Researcher: The target is the protein YffB from Pseudomonadota: MIRIYGIRNCDSMKKAFAWLDAHDVTYEFHDYKKHGIEPATLTRWLTRAARSELINTRGTTWRKLNDTDKTIDNDADAVALMAAHPSLIKRPVIDTEEGVLLVGFDAARYATALRGGQGE

The starting binder is a nanobody: EVQLLESGGGLVQPGGSLRLSCAASGFRVSKYIMSWVRQAPGKGPEWVSGITPGRGKTYYADSVQGRFTISRDNSKNTLYLQMNSLRAEDTAVYYCARIRHYYGGGEFPLDAIRSRGQGTLVTVSS

Modelled complex:
């Protein structure tokens, strides 16, 4: 079973849900806004993705941060920031028990990495 | 082909117990999200309980917590619902369902039902 993370009312999330449902891929959805996110999960993701791949610096949440919060010197700073402000985390993020991590929606990458697609 | 066959329903007095069974074919119950859903006469469907793939984390609606136990036997490819301390309001047709997804924190939306059986009737009457 896969786990998909994000915020429910986002265009990329809607595309991901539609793709997963259309391809019969079973999932648990984790809503960042409803449940936050555990620092341990973020730490694990940073072993497989760069900070710049996970943190969204183009949105309103980033622009409202003070200068101290925007200073990210290491992975621990990034984990603390994302845990405190989950809306900064890019979405969707797919994390599988097999160690696959997919950041952002891409139908071709989903088809290659995830079960359920029949298109060649 | 995916098939789900519920059994074990019947007439029972309040406070009694029943065990429902759901024989599955065409897939392995241990690999999918499985749930029990019930529909009382004249009412809409209500999610009762769910179990996740693999190690099988279990979830229950508040109305049945502590009284009902979901389980599965992977060798028989069968899902169970043990129902204890039955009440009149538990009267319903009970359906075994294979689920597309669920939300973290134990939310099982009814529109995520992928397939279900024909149901088994449980009547709790004094």
């Amino acid at each position: 079973m896969i786990r998909i993370y994000g915020i429910r009312n986002c265009d990329s999330m809607k595309k991901a849900f539609a793709w997963l449902d259309a391809h019969d891929v079973t999932y648990e959805f984790h809503d960042y806004k409803k449940h936050g996110i555990e620092p341990a999960t973020l730490t694990r993701w940073l072993t497989r993705a760069a900070r710049s791949e996970l943190i969204n610096t183009r949105g309103t949440t980033w622009r409202k941060l003070n200068d101290t919060d925007k200073t990210i010197d290491n992975d621990a700073d990034a984990v603390a920031l994302m845990a405190a402000h989950p809306s900064l985390i890019k979405r969707p993020v797919i994390d599988t028990e097999e160690g696959v991590l997919l950041v952002g929606f891409d139908a071709a990458r989903y088809a290659t990495a995830l079960r359920g697609g029949q298109g060649e | 082909e995916v098939q789900l066959l519920e059994s074990g329903g019947g007439l029972v007095q309040p406070g009694g117990s029943l065990r429902l069974s759901c024989a599955a074919s065409g897939f392995r119950v241990s690999k999918y999200i499985m749930s029990w859903v019930r529909q009382a006469p004249g009412k809409g469907p209500e999610w009762v309980s769910g179990i996740t793939p693999g190690r099988g984390k279990t979830y229950y609606a508040d109305s049945v917590q502590g009284r009902f136990t979901i389980s599965r036997d992977n060798s028989k490819n069968t899902l169970y619902l043990q129902m204890n301390s039955l009440r009149a309001e538990d009267t319903a047709v009970y359906y075994c369902a294979r689920i597309r997804h669920y939300y973290g924190g134990g939310e099982f939306p009814l529109d995520a039902i992928r397939s279900r059986g024909q149901g088994t009737l449980v009547t709790v009457s004094s």

Where do they meet?

Modeller: The nanobody's CDR3 loop pairs its backbone with the target strand running from Tyr27 to His30. Around that strand lie the target's Met1, Asp24 and Thr26 in loops, and Asp21, Lys34 and His35 in helices. Numbering is sequential along each chain, not an antibody scheme. All structures and changes in binding are computed, with no measurement to confirm them.

Researcher: What do Y103V and G104S do together in CDR3?

Modeller: Predicted affinity is higher, and this variant becomes the parent. Val103 still rests against the target's Phe29 but gives up the tyrosine's contacts with Arg8. Ser104 keeps the glycine's backbone hydrogen bonds to the target's Phe29 and His35, while its side chain bonds to Glu28 and the Phe29 backbone and lies against Glu28 and His30. The binder's Tyr32 also gains a hydrogen bond to the target's Asp24. The new hydroxyl plausibly helps, but neither substitution is tested alone.

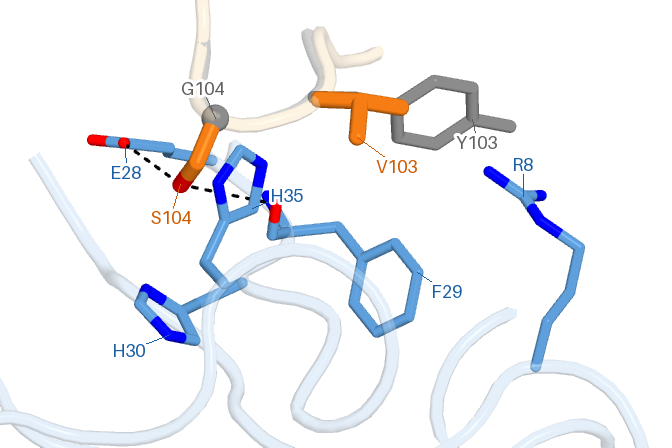
Y103V and G104S near target Arg8, Glu28, Phe29, His30 and His35, with old side chains gray, new ones orange and target residues blue. The close-ups each come from a single predicted structure, whose polar contacts are dashed; the discussion ignores those that don't recur across predictions.

Researcher: And K31L, in CDR1?

Modeller: It is a poorer predicted binder. Lys31 lies against the target's Glu120, whereas leucine finds no lasting partner, and the binder's Ser104 loses touch with the target's His30. A flexible, positive side chain probably suits that acidic neighbour better than a hydrophobic one.

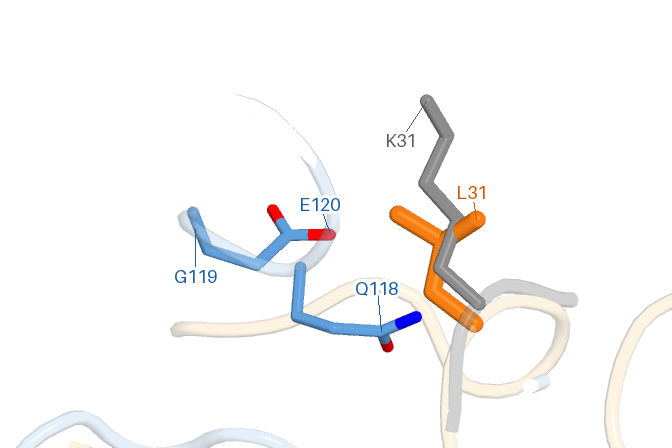
K31L near target Gln118, Gly119 and Glu120.

Researcher: How does S104N fare?

Modeller: Predicted affinity is lower, so serine stays. Asparagine preserves the main-chain bonds and adds a hydrogen bond to the target's His30, but loses the serine's side-chain bonds to Glu28 and the Phe29 backbone. The longer amide seems unable to stand in for a hydroxyl held close to the strand.

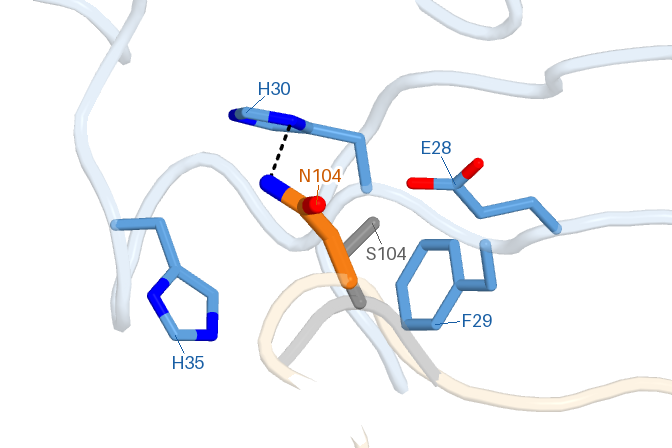
S104N beside target Glu28, Phe29, His30 and His35.

Researcher: What about Y32Q in CDR1?

Modeller: Predicted affinity is about the same, and the parent is kept. The tyrosine's hydrogen bond to the target's Asp24 disappears, and glutamine only grazes Thr26. That suggests the bond contributes little.

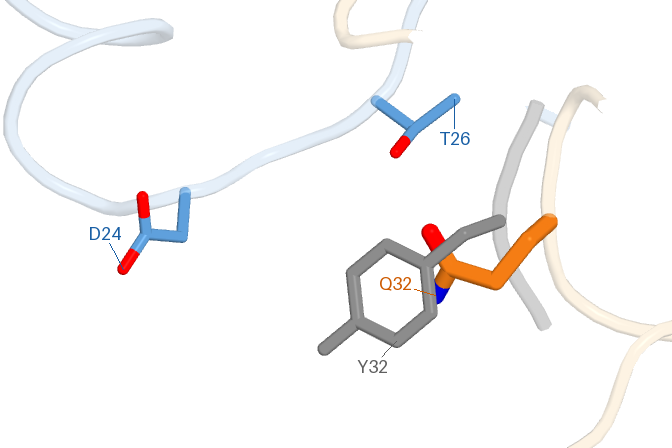
Y32Q with target Asp24 and Thr26.

Researcher: What happens with Y102I in CDR3?

Modeller: This is a better predicted binder and becomes the parent. Isoleucine keeps the backbone pairing with the target's Tyr27 and Phe29 and stays against Glu28, trading the hydrogen bond to Glu28 for contact with Met1. Elsewhere, the binder's Arg100 and Val103 lose their packing against the target's Asp21 and Phe29, respectively. An aliphatic side chain may suit the nonpolar methionine, though such mixed changes leave the cause uncertain.

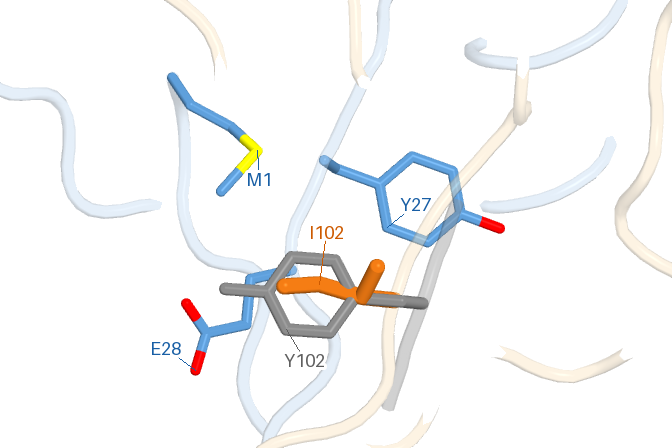
Y102I beside target Met1, Tyr27 and Glu28.

Researcher: And I99F, earlier in the same loop?

Modeller: Predicted affinity is higher, so Phe99 is carried forward. Both the old and new side chains only brush the target's Thr26, although the binder's Lys31 picks up contact with the target's Glu120. The direct contacts do not explain the gain; the ring might help shape the loop.

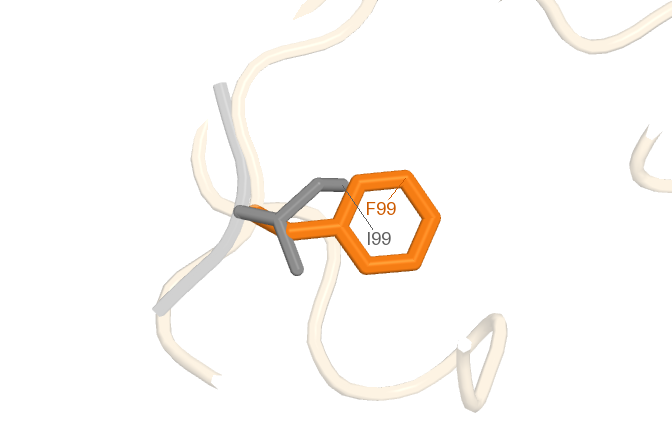
I99F, with no target residue near enough to be drawn.

Researcher: What does I102P do?

Modeller: It gives a far poorer predicted binder, with no reliable placement on the target. Ile102 pairs its backbone with the target's Tyr27 and Phe29 while its side chain meets Met1 and Glu28. Proline has no amide hydrogen to donate and restricts the backbone's shape, so it probably breaks that pairing.

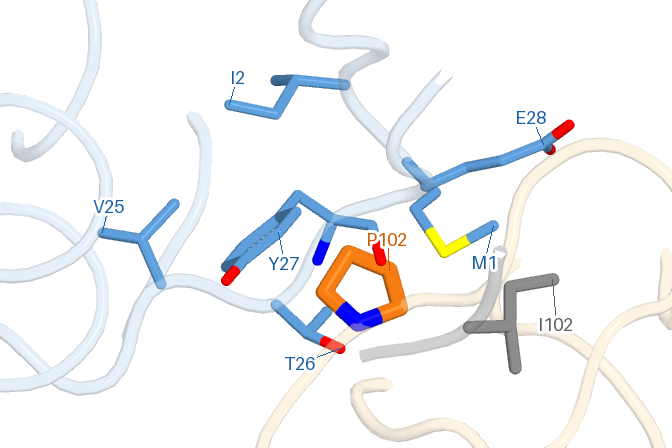
I102P laid onto the parent's pose, near target Met1, Thr26, Tyr27 and Glu28.

Researcher: How about I33L in CDR1 with R100W in CDR3?

Modeller: Predicted affinity is far lower, and the nanobody shifts position. In the parent, Ile33 touches the target's Met1, while Arg100 lies against Asp21 and makes a backbone hydrogen bond with Thr26. Neither replacement holds a stable contact. The binder also loses Lys31's contact with target Glu120 and Arg98's salt bridge to target Asp24. A bulky, neutral tryptophan may fit badly by these acidic residues, but this variant does not separate the substitutions.

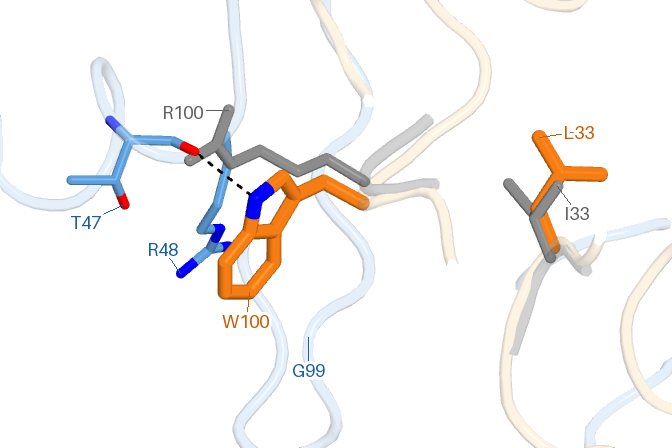
I33L and R100W, with the parent laid onto the variant's pose, near target Thr47, Arg48 and Gly99.

Researcher: And S104T with E107Y, both in CDR3?

Modeller: There is little change in predicted affinity, so the parent stays. Threonine retains the hydroxyl and its bonds to the target's Glu28 and Phe29 backbone, and sits against His30 and His35. Tyr107 has no regular partner to replace the glutamate's salt bridge with the target's Lys34, and the binder's Lys31 leaves Glu120. The bridge appears dispensable, unless threonine compensates for its loss.

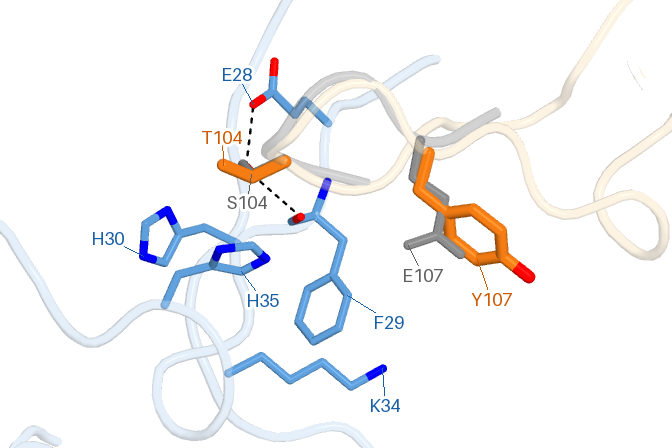
S104T and E107Y with target Glu28, Phe29, His30, Lys34 and His35.

Researcher: What comes of pairing P53G in CDR2 with I102P?

Modeller: The result is a much poorer predicted binder. No dependable arrangement emerges, so what becomes of Pro53's contact with the target's Met1, or of the strand pairing, cannot be read. I102P alone has a similar effect, which leaves the glycine's role unknown.

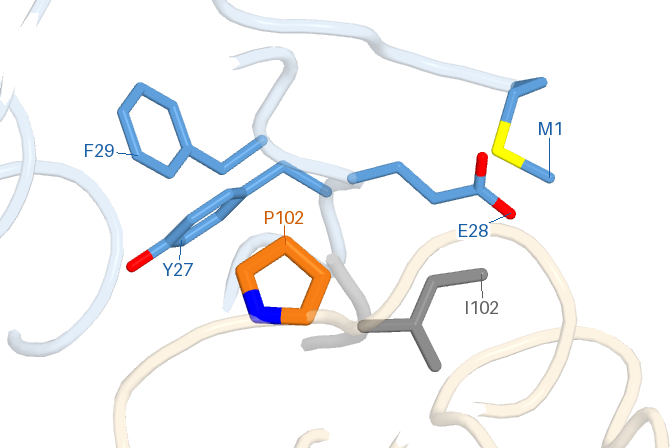
I102P with target Met1, Tyr27, Glu28 and Phe29.

Researcher: And P53V alone?

Modeller: Predicted affinity is lower. Valine touches the target's Met1 as proline does, and the binder's Ile33 gains contact with Thr26. However, the binder loses Arg100's backbone bond to Thr26 and Ile102's contact with Met1. Proline's rigid ring may help seat the neighbouring CDR3.

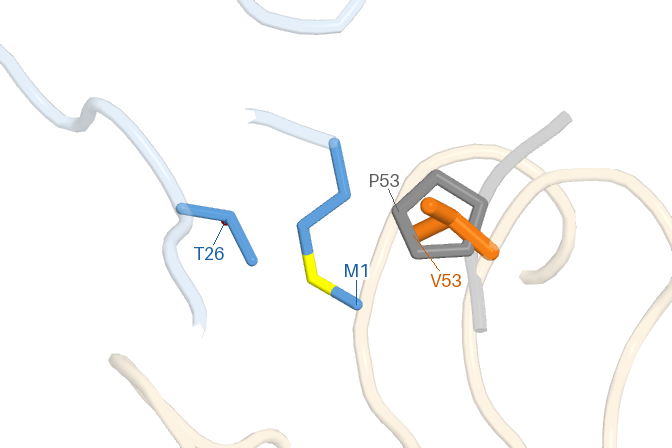
P53V near target Met1 and Thr26.

Researcher: What about Y32R and I33Q together in CDR1?

Modeller: That variant has far lower predicted affinity and cannot be placed with confidence. The parent's Tyr32 bonds to the target's Asp24, and its Ile33 meets Met1. Since position 32 tolerates glutamine, a polar residue at 33 beside the methionine is a reasonable suspect, but arginine at 32 could also be responsible.

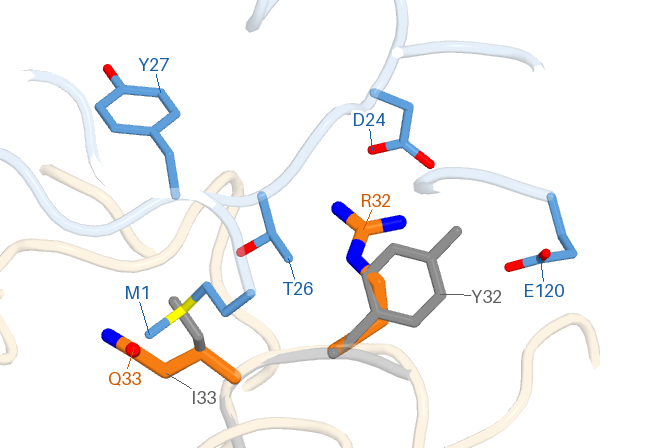
Y32R and I33Q laid onto the parent's pose, near target Met1, Asp24, Thr26, Tyr27 and Glu120.

Researcher: How do I33V and R100K compare with the parent?

Modeller: They make a comparable predicted binder and are not carried forward. Val33 touches the target's Thr26 instead of Met1. Lys100 stays against the target's Asp21 and forms a salt bridge with it, but lacks the backbone bond to Thr26. The binder's Tyr32 gains packing against Asp24 and its Arg114 bonds to the Asp21 backbone, while Lys31 loses Glu120. Keeping 33 hydrophobic and 100 positive may let these exchanges balance.

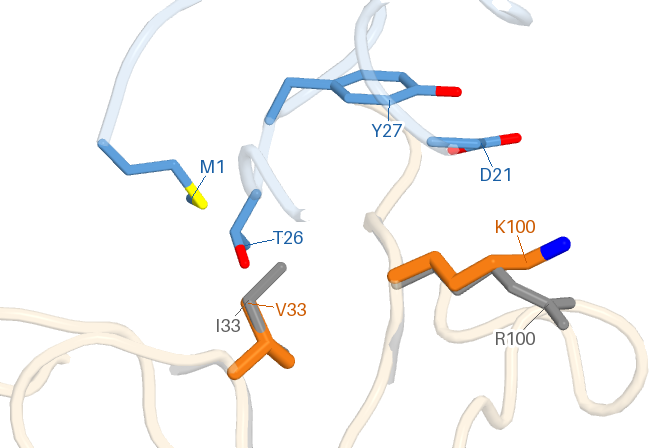
I33V and R100K with target Met1, Asp21, Thr26 and Tyr27.

Researcher: And I33L with I102L?

Modeller: Predicted affinity hardly moves, and the parent remains. Leu102 reproduces the isoleucine's contacts, and Leu33 swaps the target's Met1 for Thr26. The binder loses Lys31's contact with Glu120 and Arg100's bond to Thr26. Leucine being tolerated at 33 here points toward tryptophan as the likelier problem in the I33L and R100W variant.

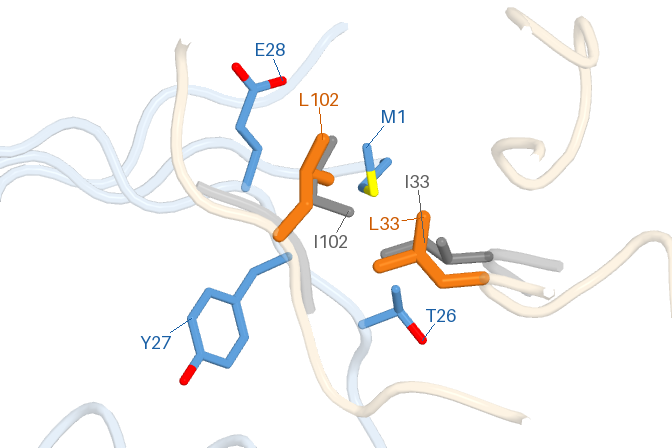
I33L and I102L with target Met1, Thr26, Tyr27 and Glu28.

Researcher: What does I102Y, restoring the tyrosine, do?

Modeller: Predicted affinity is about level, so isoleucine stays. Tyrosine keeps the strand pairing, touches the target's Met1 and Glu28, and regains its hydrogen bond to Glu28, while the binder's Lys31 loses Glu120. Isoleucine's earlier advantage does not show with Phe99 present, so it may be small or depend on context.

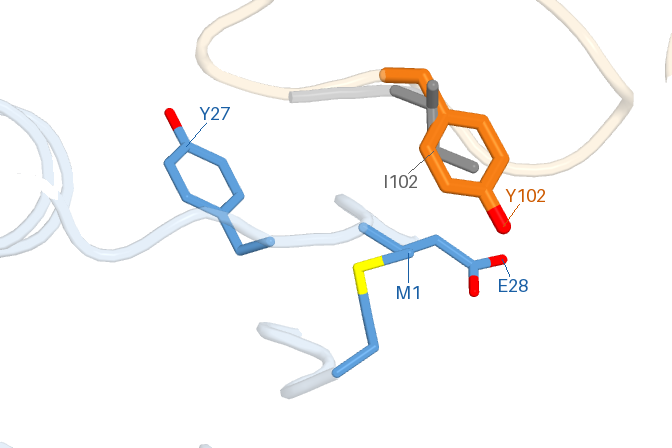
I102Y beside target Met1, Tyr27 and Glu28.

Researcher: Which design ranks best overall?

Modeller: The one carrying I99F, Y102I, Y103V and G104S: EVQLLESGGGLVQPGGSLRLSCAASGFRVSKYIMSWVRQAPGKGPEWVSGITPGRGKTYYADSVQGRFTISRDNSKNTLYLQMNSLRAEDTAVYYCARFRHIVSGGEFPLDAIRSRGQGTLVTVSS

It is a far better predicted binder than the start, and its interface is modelled with moderate confidence.

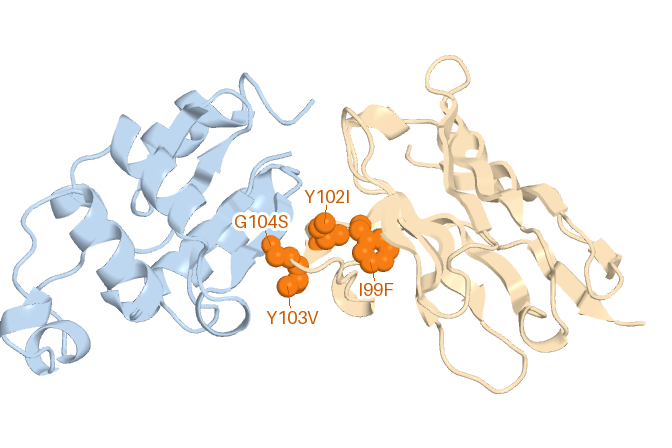
The whole final complex, with the target pale blue, the binder pale orange and side chains that differ from the start as orange spheres.

Researcher: What does this target want from a binder?

Modeller: The predictions favor a CDR3 whose backbone at 102 and 104 pairs with the target strand at Tyr27 and Phe29, with the binder's His101 also engaging Tyr27. Position 102 accepts isoleucine, leucine or tyrosine, and 104 suits a small hydroxyl side chain that reaches the target's Glu28 and Phe29 backbone. Phenylalanine is preferred to isoleucine at 99, for unclear reasons.

Around the target's Met1, they favor proline at binder position 53 and an aliphatic residue at 33. Positive side chains at 100, 98, 114 and 31 face the target's acidic Asp21, Asp24 and Glu120, though 98 and 114 are never varied. The binder's Tyr32 and Glu107 appear more negotiable.

Above all, the predictions argue against proline at 102, and against the combinations that put tryptophan at 100 or polar residues at both 32 and 33. Asparagine at 104, valine at 53 and leucine at 31 are also disfavored.